Q: A tryptophan sits on one strand of this site, with leucines nearby. What surrounds it? The target is an NYN domain-containing protein: MKTIIYIDGYNLYYGCLKDSLDKWLDIKILFFDKIVKVQDNSSQLLKIKFFTAPVKASVASHGNKACTSQSTYHNALKKCYPDIVEITNGYYSLEKATPLEYIKPPNKSHRVTTWKLEEKQTDVNIAIAAYRDATKSDVEQLVFVSNDTDLVPALAAIQEDYPHKIIGVIIPVRDNSPRLGNKQFSQYVKWTRNYITDKELSDSHLPNTIPTNKKPIKKPDYW

The starting design is an 87-residue helical minibinder: SELQALYNELMRLLNEGDEMDIEQVAEFFARFARILEGLQNPTPEEEKIAKEILRLLNERQQKLFEKMQRDPEEFLEEQERLRRARQ

The two are predicted to dock like this:
């Protein structure tokens, strides 16, 4: 089956990668070779669409290399898989709120307008990309690395309009902390992986050094 | 105001033709978020300035991301060069 894989980068990071030695992850080996091909050995990978959060403001500093390391990882993925991996970066929006004024004692009639930067939801971008891909005659299987219930309407629409296309879901959690897939998925999904094993993650690293025409791309020391 | 000062600094960098590296964009977002936390009942002028700062920073982030996807090794070299030039 000709396959596109859609990865919610936020879910993957917090479900499997945070505080681990597996952040230098080869997403093609893990999600395609070790999971999708095991479900159907005839599968062919068309694209991996990786949806990442915008640059994290909370880690920015002259002595902090977190932004550079994330950028290095994205560069490594794109260098290894230039025709397969597509990365979509999110953006910030201004969101207004009207909380009560912080005074003592509180006065429920005293509200202020405040703003905060909020990341745009990646689930909308995934849903749109997946439905557009489902319209293409050469796309036979759509595989989602997420457990976000906000995707259910998109899965329903794909299944209603293109009932012969296969939907798969991979829940990005480790097997020592399982979170079962949402039951709302089950009526639209042909197969589900409810977790990713520690061995699958540890066996799916990018090379520590990736050759280029200039300086090689190297795994950051603290990854 | 702190918001106007941030905008003026951003505009000075952009008008002088200075390119921003990804760490610098992240630092501007962090400062912007901090200023917004202290801003209550923004005036229409403050709202206009905040929206423009957001537009400019989002645009720079997307341009850096597009460069990275088009030519990863050139992007990494450019980022290293820009960071060294800021020192």
């Amino acid at each position: 089956m000709k396959t596109i894989i859609y990865i919610d980068g936020y879910n993957l990071y917090y479900g499997c990668l945070k505080d681990s030695l597996d952040k230098w992850l080869d997403i093609k080996i893990l999600f395609f070779d070790k999971i999708v091909k095991v479900q159907d050995n005839s599968s062919q990978l068309l694209k991996i669409k990786f949806f990442t959060a915008p640059v994290k403001a909370s880690v920015a500093s002259h002595g902090n290399k977190a932004c550079t390391s994330q950028s290095t990882y994205h560069n490594a993925l794109k260098k290894c898989y230039p025709d397969i991996v597509e990365i979509t970066n999110g953006y910030y929006s201004l969101e207004k709120a009207t909380p009560l004024e912080y005074i003592k004692p509180p006065n429920k009639s005293h509200r202020v307008t405040t703003w905060k930067l909020e990341e745009k939801q990646t689930d909308v971008n995934i849903a749109i990309a997946a439905y557009r891909d489902a319209t293409k005659s050469d796309v036979e299987q759509l595989v989602f690395v997420s457990n976000d219930t906000d995707l259910v309407p998109a899965l329903a629409a794909i299944q209603e309009d293109y009932p012969h296309k296969i939907i798969g879901v991979i829940i990005p959690v480790r097997d020592n902390s399982p979170r079962l897939g949402n039951k709302q998925f089950s009526q639209y999904v042909k197969w589900t992986r409810n977790y990713i094993t520690d061995k699958e993650l540890s066996d799916s690293h990018l090379p520590n050094t990736i050759p280029t025409n200039k300086k090689p791309i190297k795994k950051p020391d603290y990854w | 105001s702190e918001l106007q000062a941030l905008y003026n600094e951003l505009m000075r960098l952009l008008n002088e033709g200075d390119e921003m590296d990804i760490e610098q964009v992240a630092e501007f977002f962090a400062r912007f978020a901090r200023i917004l936390e202290g801003l209550q009942n923004p005036t229409p002028e403050e709202e206009k300035i905040a929206k423009e700062i957001l537009r400019l920073l989002n645009e720079r982030q997307q341009k850096l991301f597009e460069k990275m996807q088009r030519d990863p090794e050139e992007f990494l070299e450019e980022q290293e060069r820009l960071r060294r030039a800021r020192q």

A: Target W115, L94 and L117 form a hydrophobic patch. The site continues across neighboring strands and a loop around V55 to a helix bearing H74 and N75. All structures and mutation effects here are inferred by computation, not measured.

Q: Binder L36 rests against that patch, and Q40 against target V112. How does L36→D/Q40→E compare with the starting design?

A: Its predicted affinity falls far short, and no reliable pose emerges. Burying a charge in the patch is probably costly, though Q40→E may contribute.

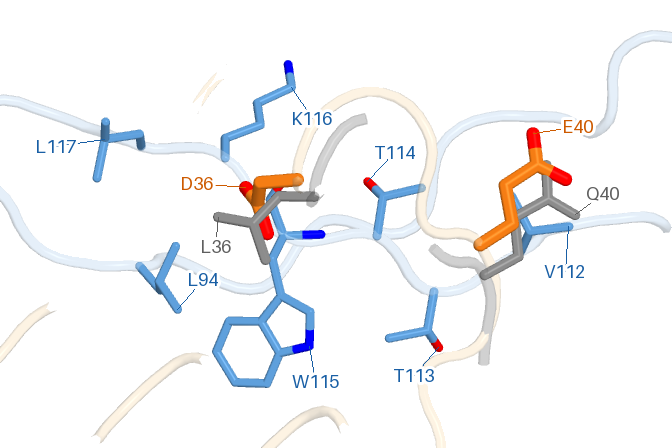
L36→D/Q40→E near target L94, V112, W115 and L117, with old side chains gray, new ones orange and target residues blue. These views use one predicted model apiece and draw its polar contacts as dashes; the text goes by what most predictions agree on, which may be fewer bonds.

Q: Binder M68 lies against target H74 and N75. True or false: M68→Y costs binding.

A: True, as predicted. Tyrosine adds target S71 and hydrogen bonds to the H74 and N75 backbone, but binder Q69, P72 and E73 lose contacts. The rigid ring may displace its neighbors.

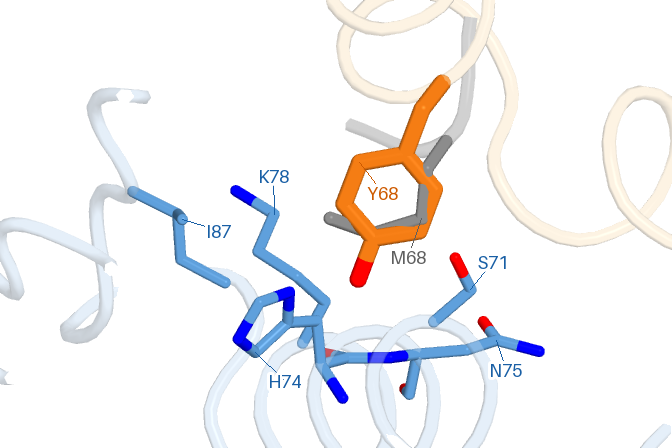
M68→Y beside target S71, H74 and N75.

Q: Binder Q61 touches target P54 and V55, bonding to the V55 backbone, while F65 covers target T52, I87, T88 and N89. Does Q61→N/F65→I bind more tightly or more loosely?

A: Much more loosely, in the prediction. N61 only grazes target P54 and N89, and I65 keeps just N89. Asparagine may be too short for the V55 bond, but the two effects cannot be separated.

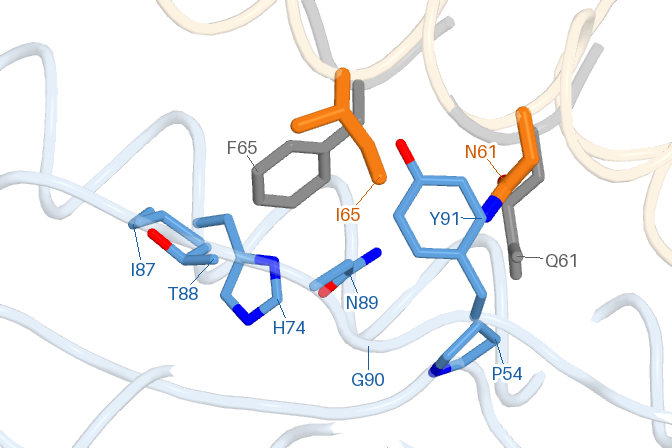
Q61→N/F65→I near target P54, I87 and N89.

Q: What is the likely effect of Q40→R/F65→N, replacing the glutamine by target V112 and that same phenylalanine?

A: A predicted gain, so this mutant becomes the parent sequence. R40 touches target V112 and T114. N65 bonds to the target's I87 backbone and touches N89, while binder Q61 gains a bond to the G90 backbone. An amide may suit this exposed strand backbone, though either mutation could be responsible.

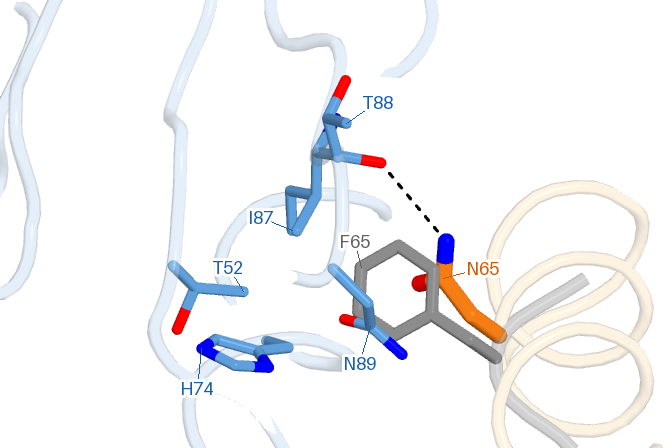
F65→N beside target I87, T88 and N89.

Q: Binder A26 touches target C67, and I35 has no lasting contact. Does A26→G/I35→V damage the interface?

A: Yes, predicted binding suffers badly. G26 only brushes target A57 and C67, V35 still makes no lasting contact, and binder I22, E23 and R40 lose contacts. Both substitutions favor helices less, which may loosen this one.

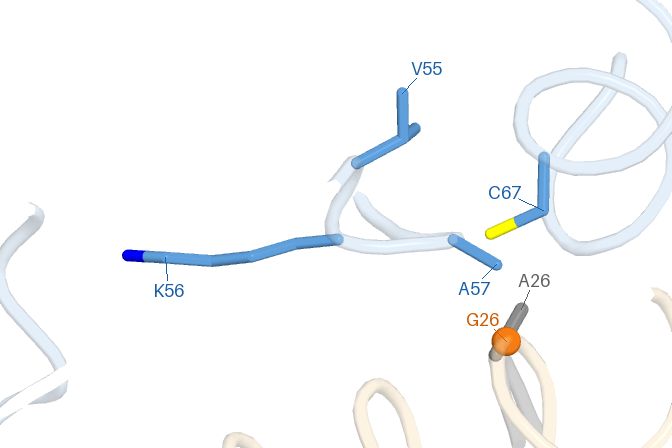
A26→G near target A57 and C67.

Q: Binder N58 bonds to the target's Y92 backbone, and Q61 to that of V55 and G90. Is binding gained or reduced with N58→S/Q61→V?

A: Greatly reduced, by prediction, with no dependable pose. Serine is shorter and valine's side chain cannot hydrogen bond, so both backbone anchors are plausibly lost.

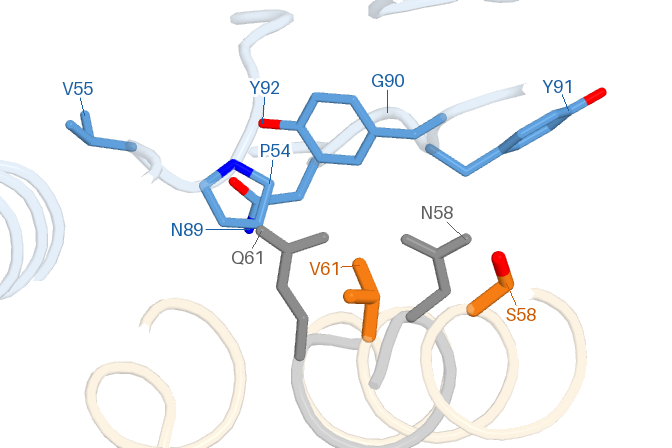
N58→S/Q61→V near target V55, G90 and Y92.

Q: Binder L36 touches target L94, W115 and L117. How does L36→F compare with the parent sequence?

A: It falls short in predicted affinity. F36 keeps L94 and W115 but misses L117. Binder E37 gains contacts, and R40 trades target T114 for a salt bridge to E101. The patch seems to want leucine's shape as well as its hydrophobicity.

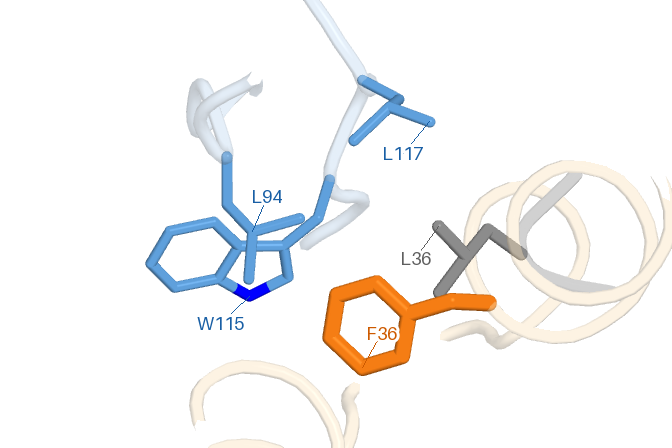
L36→F beside target L94, W115 and L117.

Q: Binder L76 contacts target N75 and I217. True or false: L76→A costs binding.

A: False; predicted binding improves, and this becomes the parent sequence. A76 scarcely reaches N75, and distant binder A30 picks up target S58. The contacts do not clearly explain the gain.

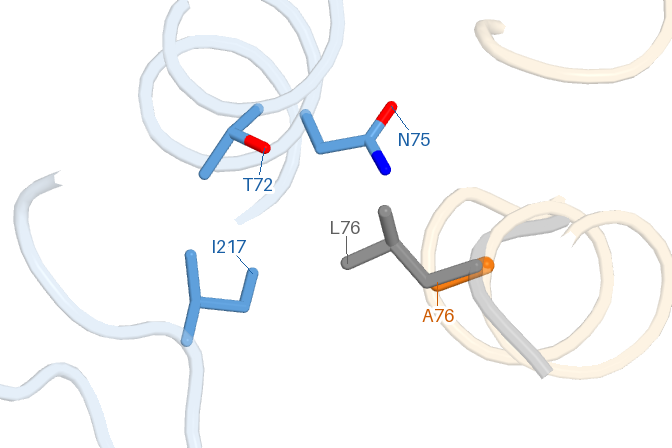
L76→A near target N75 and I217.

Q: Binder I22 leans on target V55. Does I22→V bind more tightly or more loosely?

A: More loosely, as modelled. V22 meets target C67 and S71 instead, and binder Q61 also loses V55, backbone bond included. Isoleucine's extra carbon may help hold that loop against the binder.

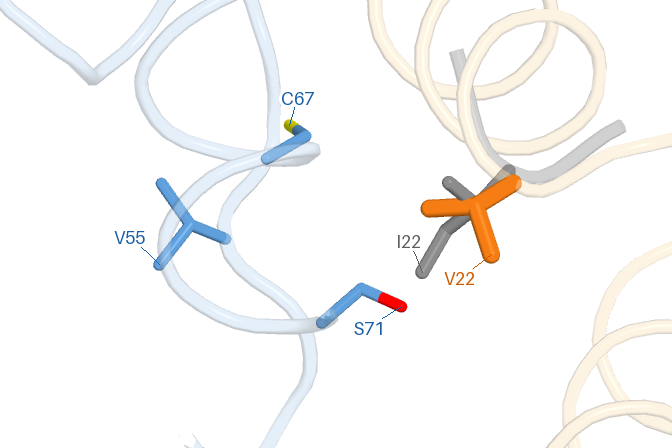
I22→V among target V55, C67 and S71.

Q: Binder A26 touches target C67 and shares a backbone hydrogen bond with S58, while F32 meets target L117. What is the likely effect of A26→S/F32→M?

A: A computed gain, giving a new parent sequence. S26 keeps those contacts and adds bonds to target N64 and the K56 and S58 backbone. M32 retains L117. A small hydroxyl seems well suited to this loop, although methionine may share the credit.

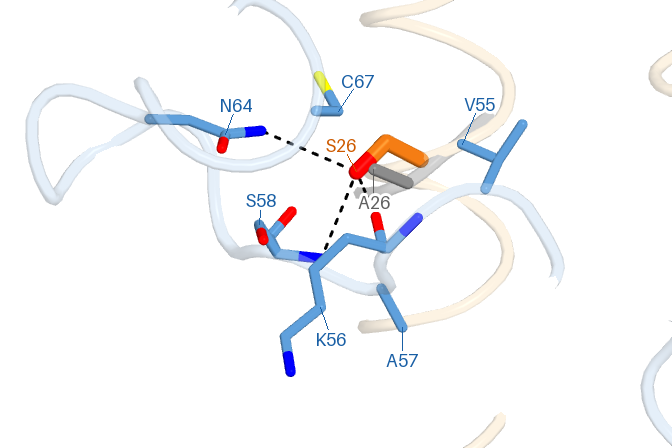
A26→S beside target K56, S58, N64 and C67.

Q: Binder R40 now touches target T114, and E47 lies against target W115. Does R40→M/E47→L damage the interface?

A: Yes, severely, in the prediction. M40 shifts to target V112 and L47 keeps W115, while far away binder I22 loses V55 and S26 rearranges its loop bonds. These edge positions may prefer polar residues, but the local contacts explain little.

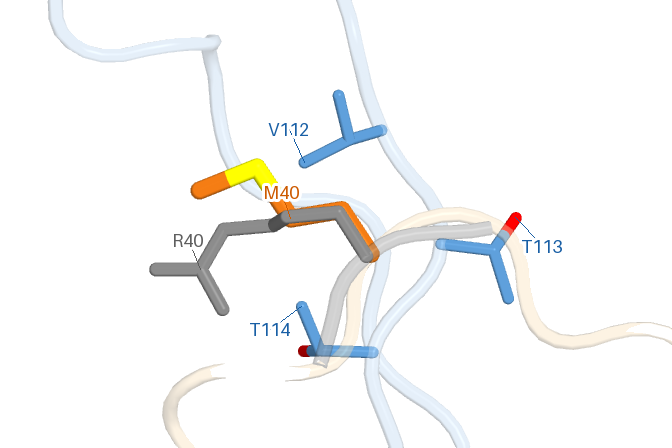
R40→M near target V112, T113 and T114.

Q: Binder E27 only skims target S58 and A60. Is binding gained or reduced with E27→Y/E47→S, which also replaces the glutamate by target W115?

A: Sharply reduced, as computed. Y27 finds no stable partner, and S47 hydrogen bonds to W115. Binder I22 again loses target V55, and S26 changes partners. Glutamate's longer side chain may cover the tryptophan better, but neither mutation is isolated.

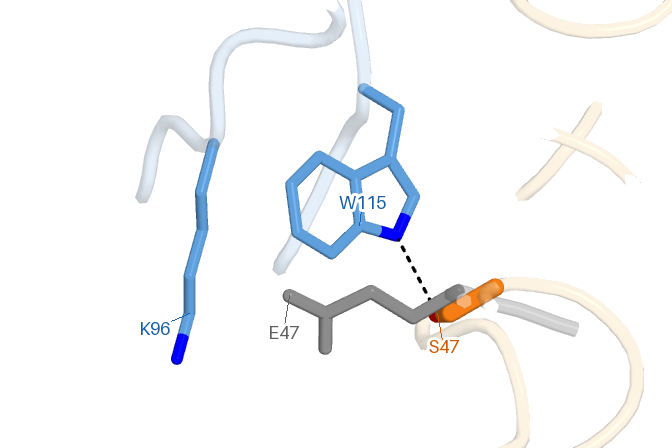
E47→S near target K96 and W115.

Q: Binder A30 nestles against target A57 and S58, while N58 touches target Y91 and bonds to the Y92 backbone. How does A30→E/N58→S compare with the parent sequence?

A: Its predicted affinity is far lower. Neither new residue keeps a consistent contact, and binder S26 loses its bonds to target K56 and S58. Glutamate may be too large beside the loop, serine too short for the strand, or both.

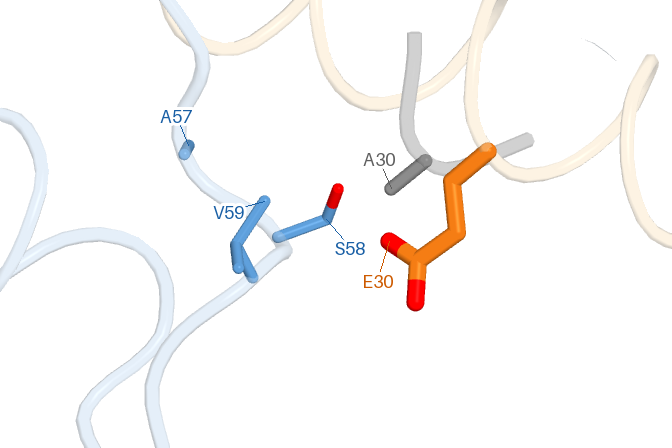
A30→E near target A57, S58 and V59.

Q: Binder L3 has no regular target contact, and N65 bonds to the target's I87 backbone. True or false: L3→F/N65→D costs binding.

A: True; the predicted loss is large. F3 stays off the interface, and D65 bonds to target N89 instead of I87. Aspartate cannot donate a hydrogen bond to a backbone carbonyl, which may be the reason, though L3→F could matter too.

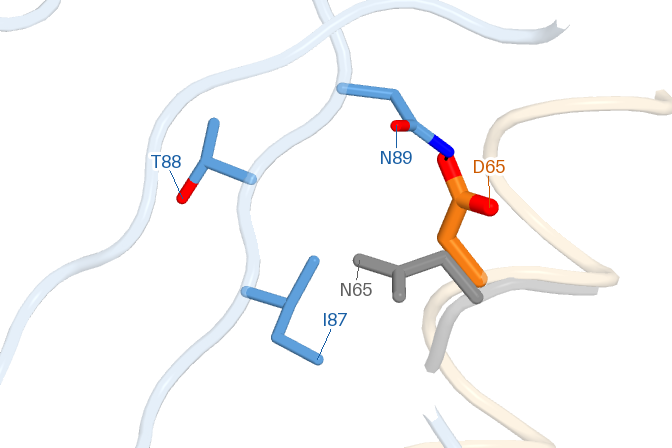
N65→D beside target I87, T88 and N89.

Q: Binder Q61 bridges the target's V55 and G90 backbone. Does Q61→Y bind more tightly or more loosely?

A: Far more loosely, by prediction. Y61 touches target P54 and N89 but makes neither bond, and binder I22 and S26 lose loop contacts. Alongside the asparagine and valine mutants, this suggests the position needs glutamine's reach and amide together.

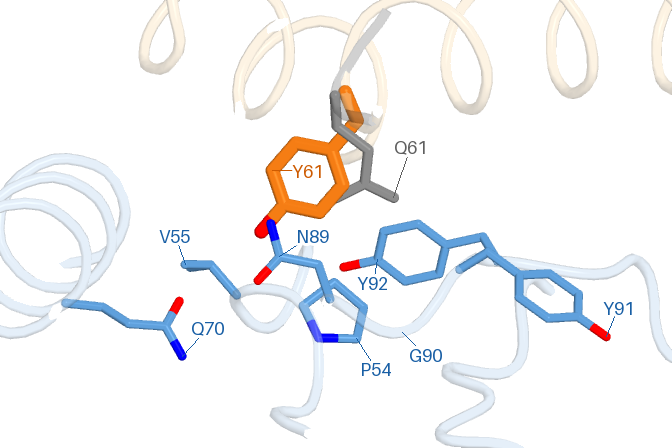
Q61→Y among target P54, V55, N89 and G90.

Q: Binder M68 sits against target H74, N75 and K78. What is the likely effect of M68→E?

A: A large predicted loss. The pose shifts, E68 merely grazes target I87, and binder I22 and S26 lose loop contacts. Since tyrosine also fares worse, this spot seems to prefer a flexible, nonpolar side chain, despite the nearby lysine.

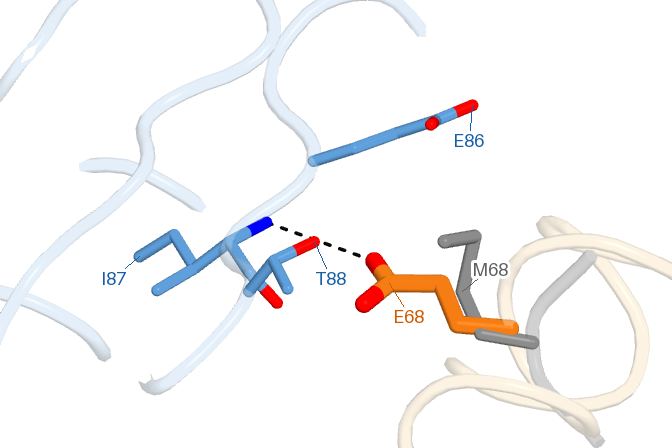
M68→E near target E86, I87 and T88, with the old binder laid onto the new pose.

Q: Which design comes out best overall?

A: The one carrying A26→S/F32→M/Q40→R/F65→N/L76→A, predicted to bind far better than the start, with a confidently modelled interface: SELQALYNELMRLLNEGDEMDIEQVSEFFARMARILEGLRNPTPEEEKIAKEILRLLNERQQKLNEKMQRDPEEFAEEQERLRRARQ

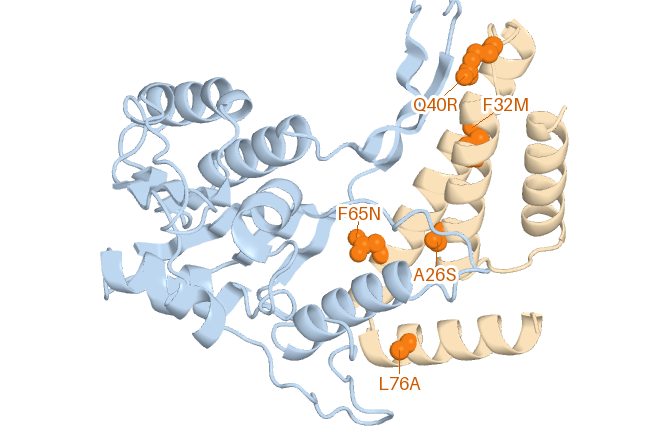
The whole final complex, with the target pale blue, the binder pale orange and side chains that differ from the start as orange spheres.

Q: What does this target want from a binder?

A: The predictions favor well-fitted nonpolar side chains at three binder positions: L36 on the target's L94, W115 and L117 patch, I22 against target V55, and M68 against target H74 and N75. Between these, they favor amides that bond to target backbone: Q61 to V55 and G90, and, with evidence only from paired mutations, N58 to Y92 and N65 to I87.

Small binder residues, S26 and A30, appear to suit the target loop around A57, and alanine is preferred to leucine at binder 76. M32, R40 and E47 are reasonable to keep, though none is changed alone.

The predictions disfavor aromatic rings at binder 36, 61 and 68, valine at 22, and an acid at 68. Acids at 30, 36 and 65 and glycine at 26 are also suspect, each appearing in a much poorer double mutant.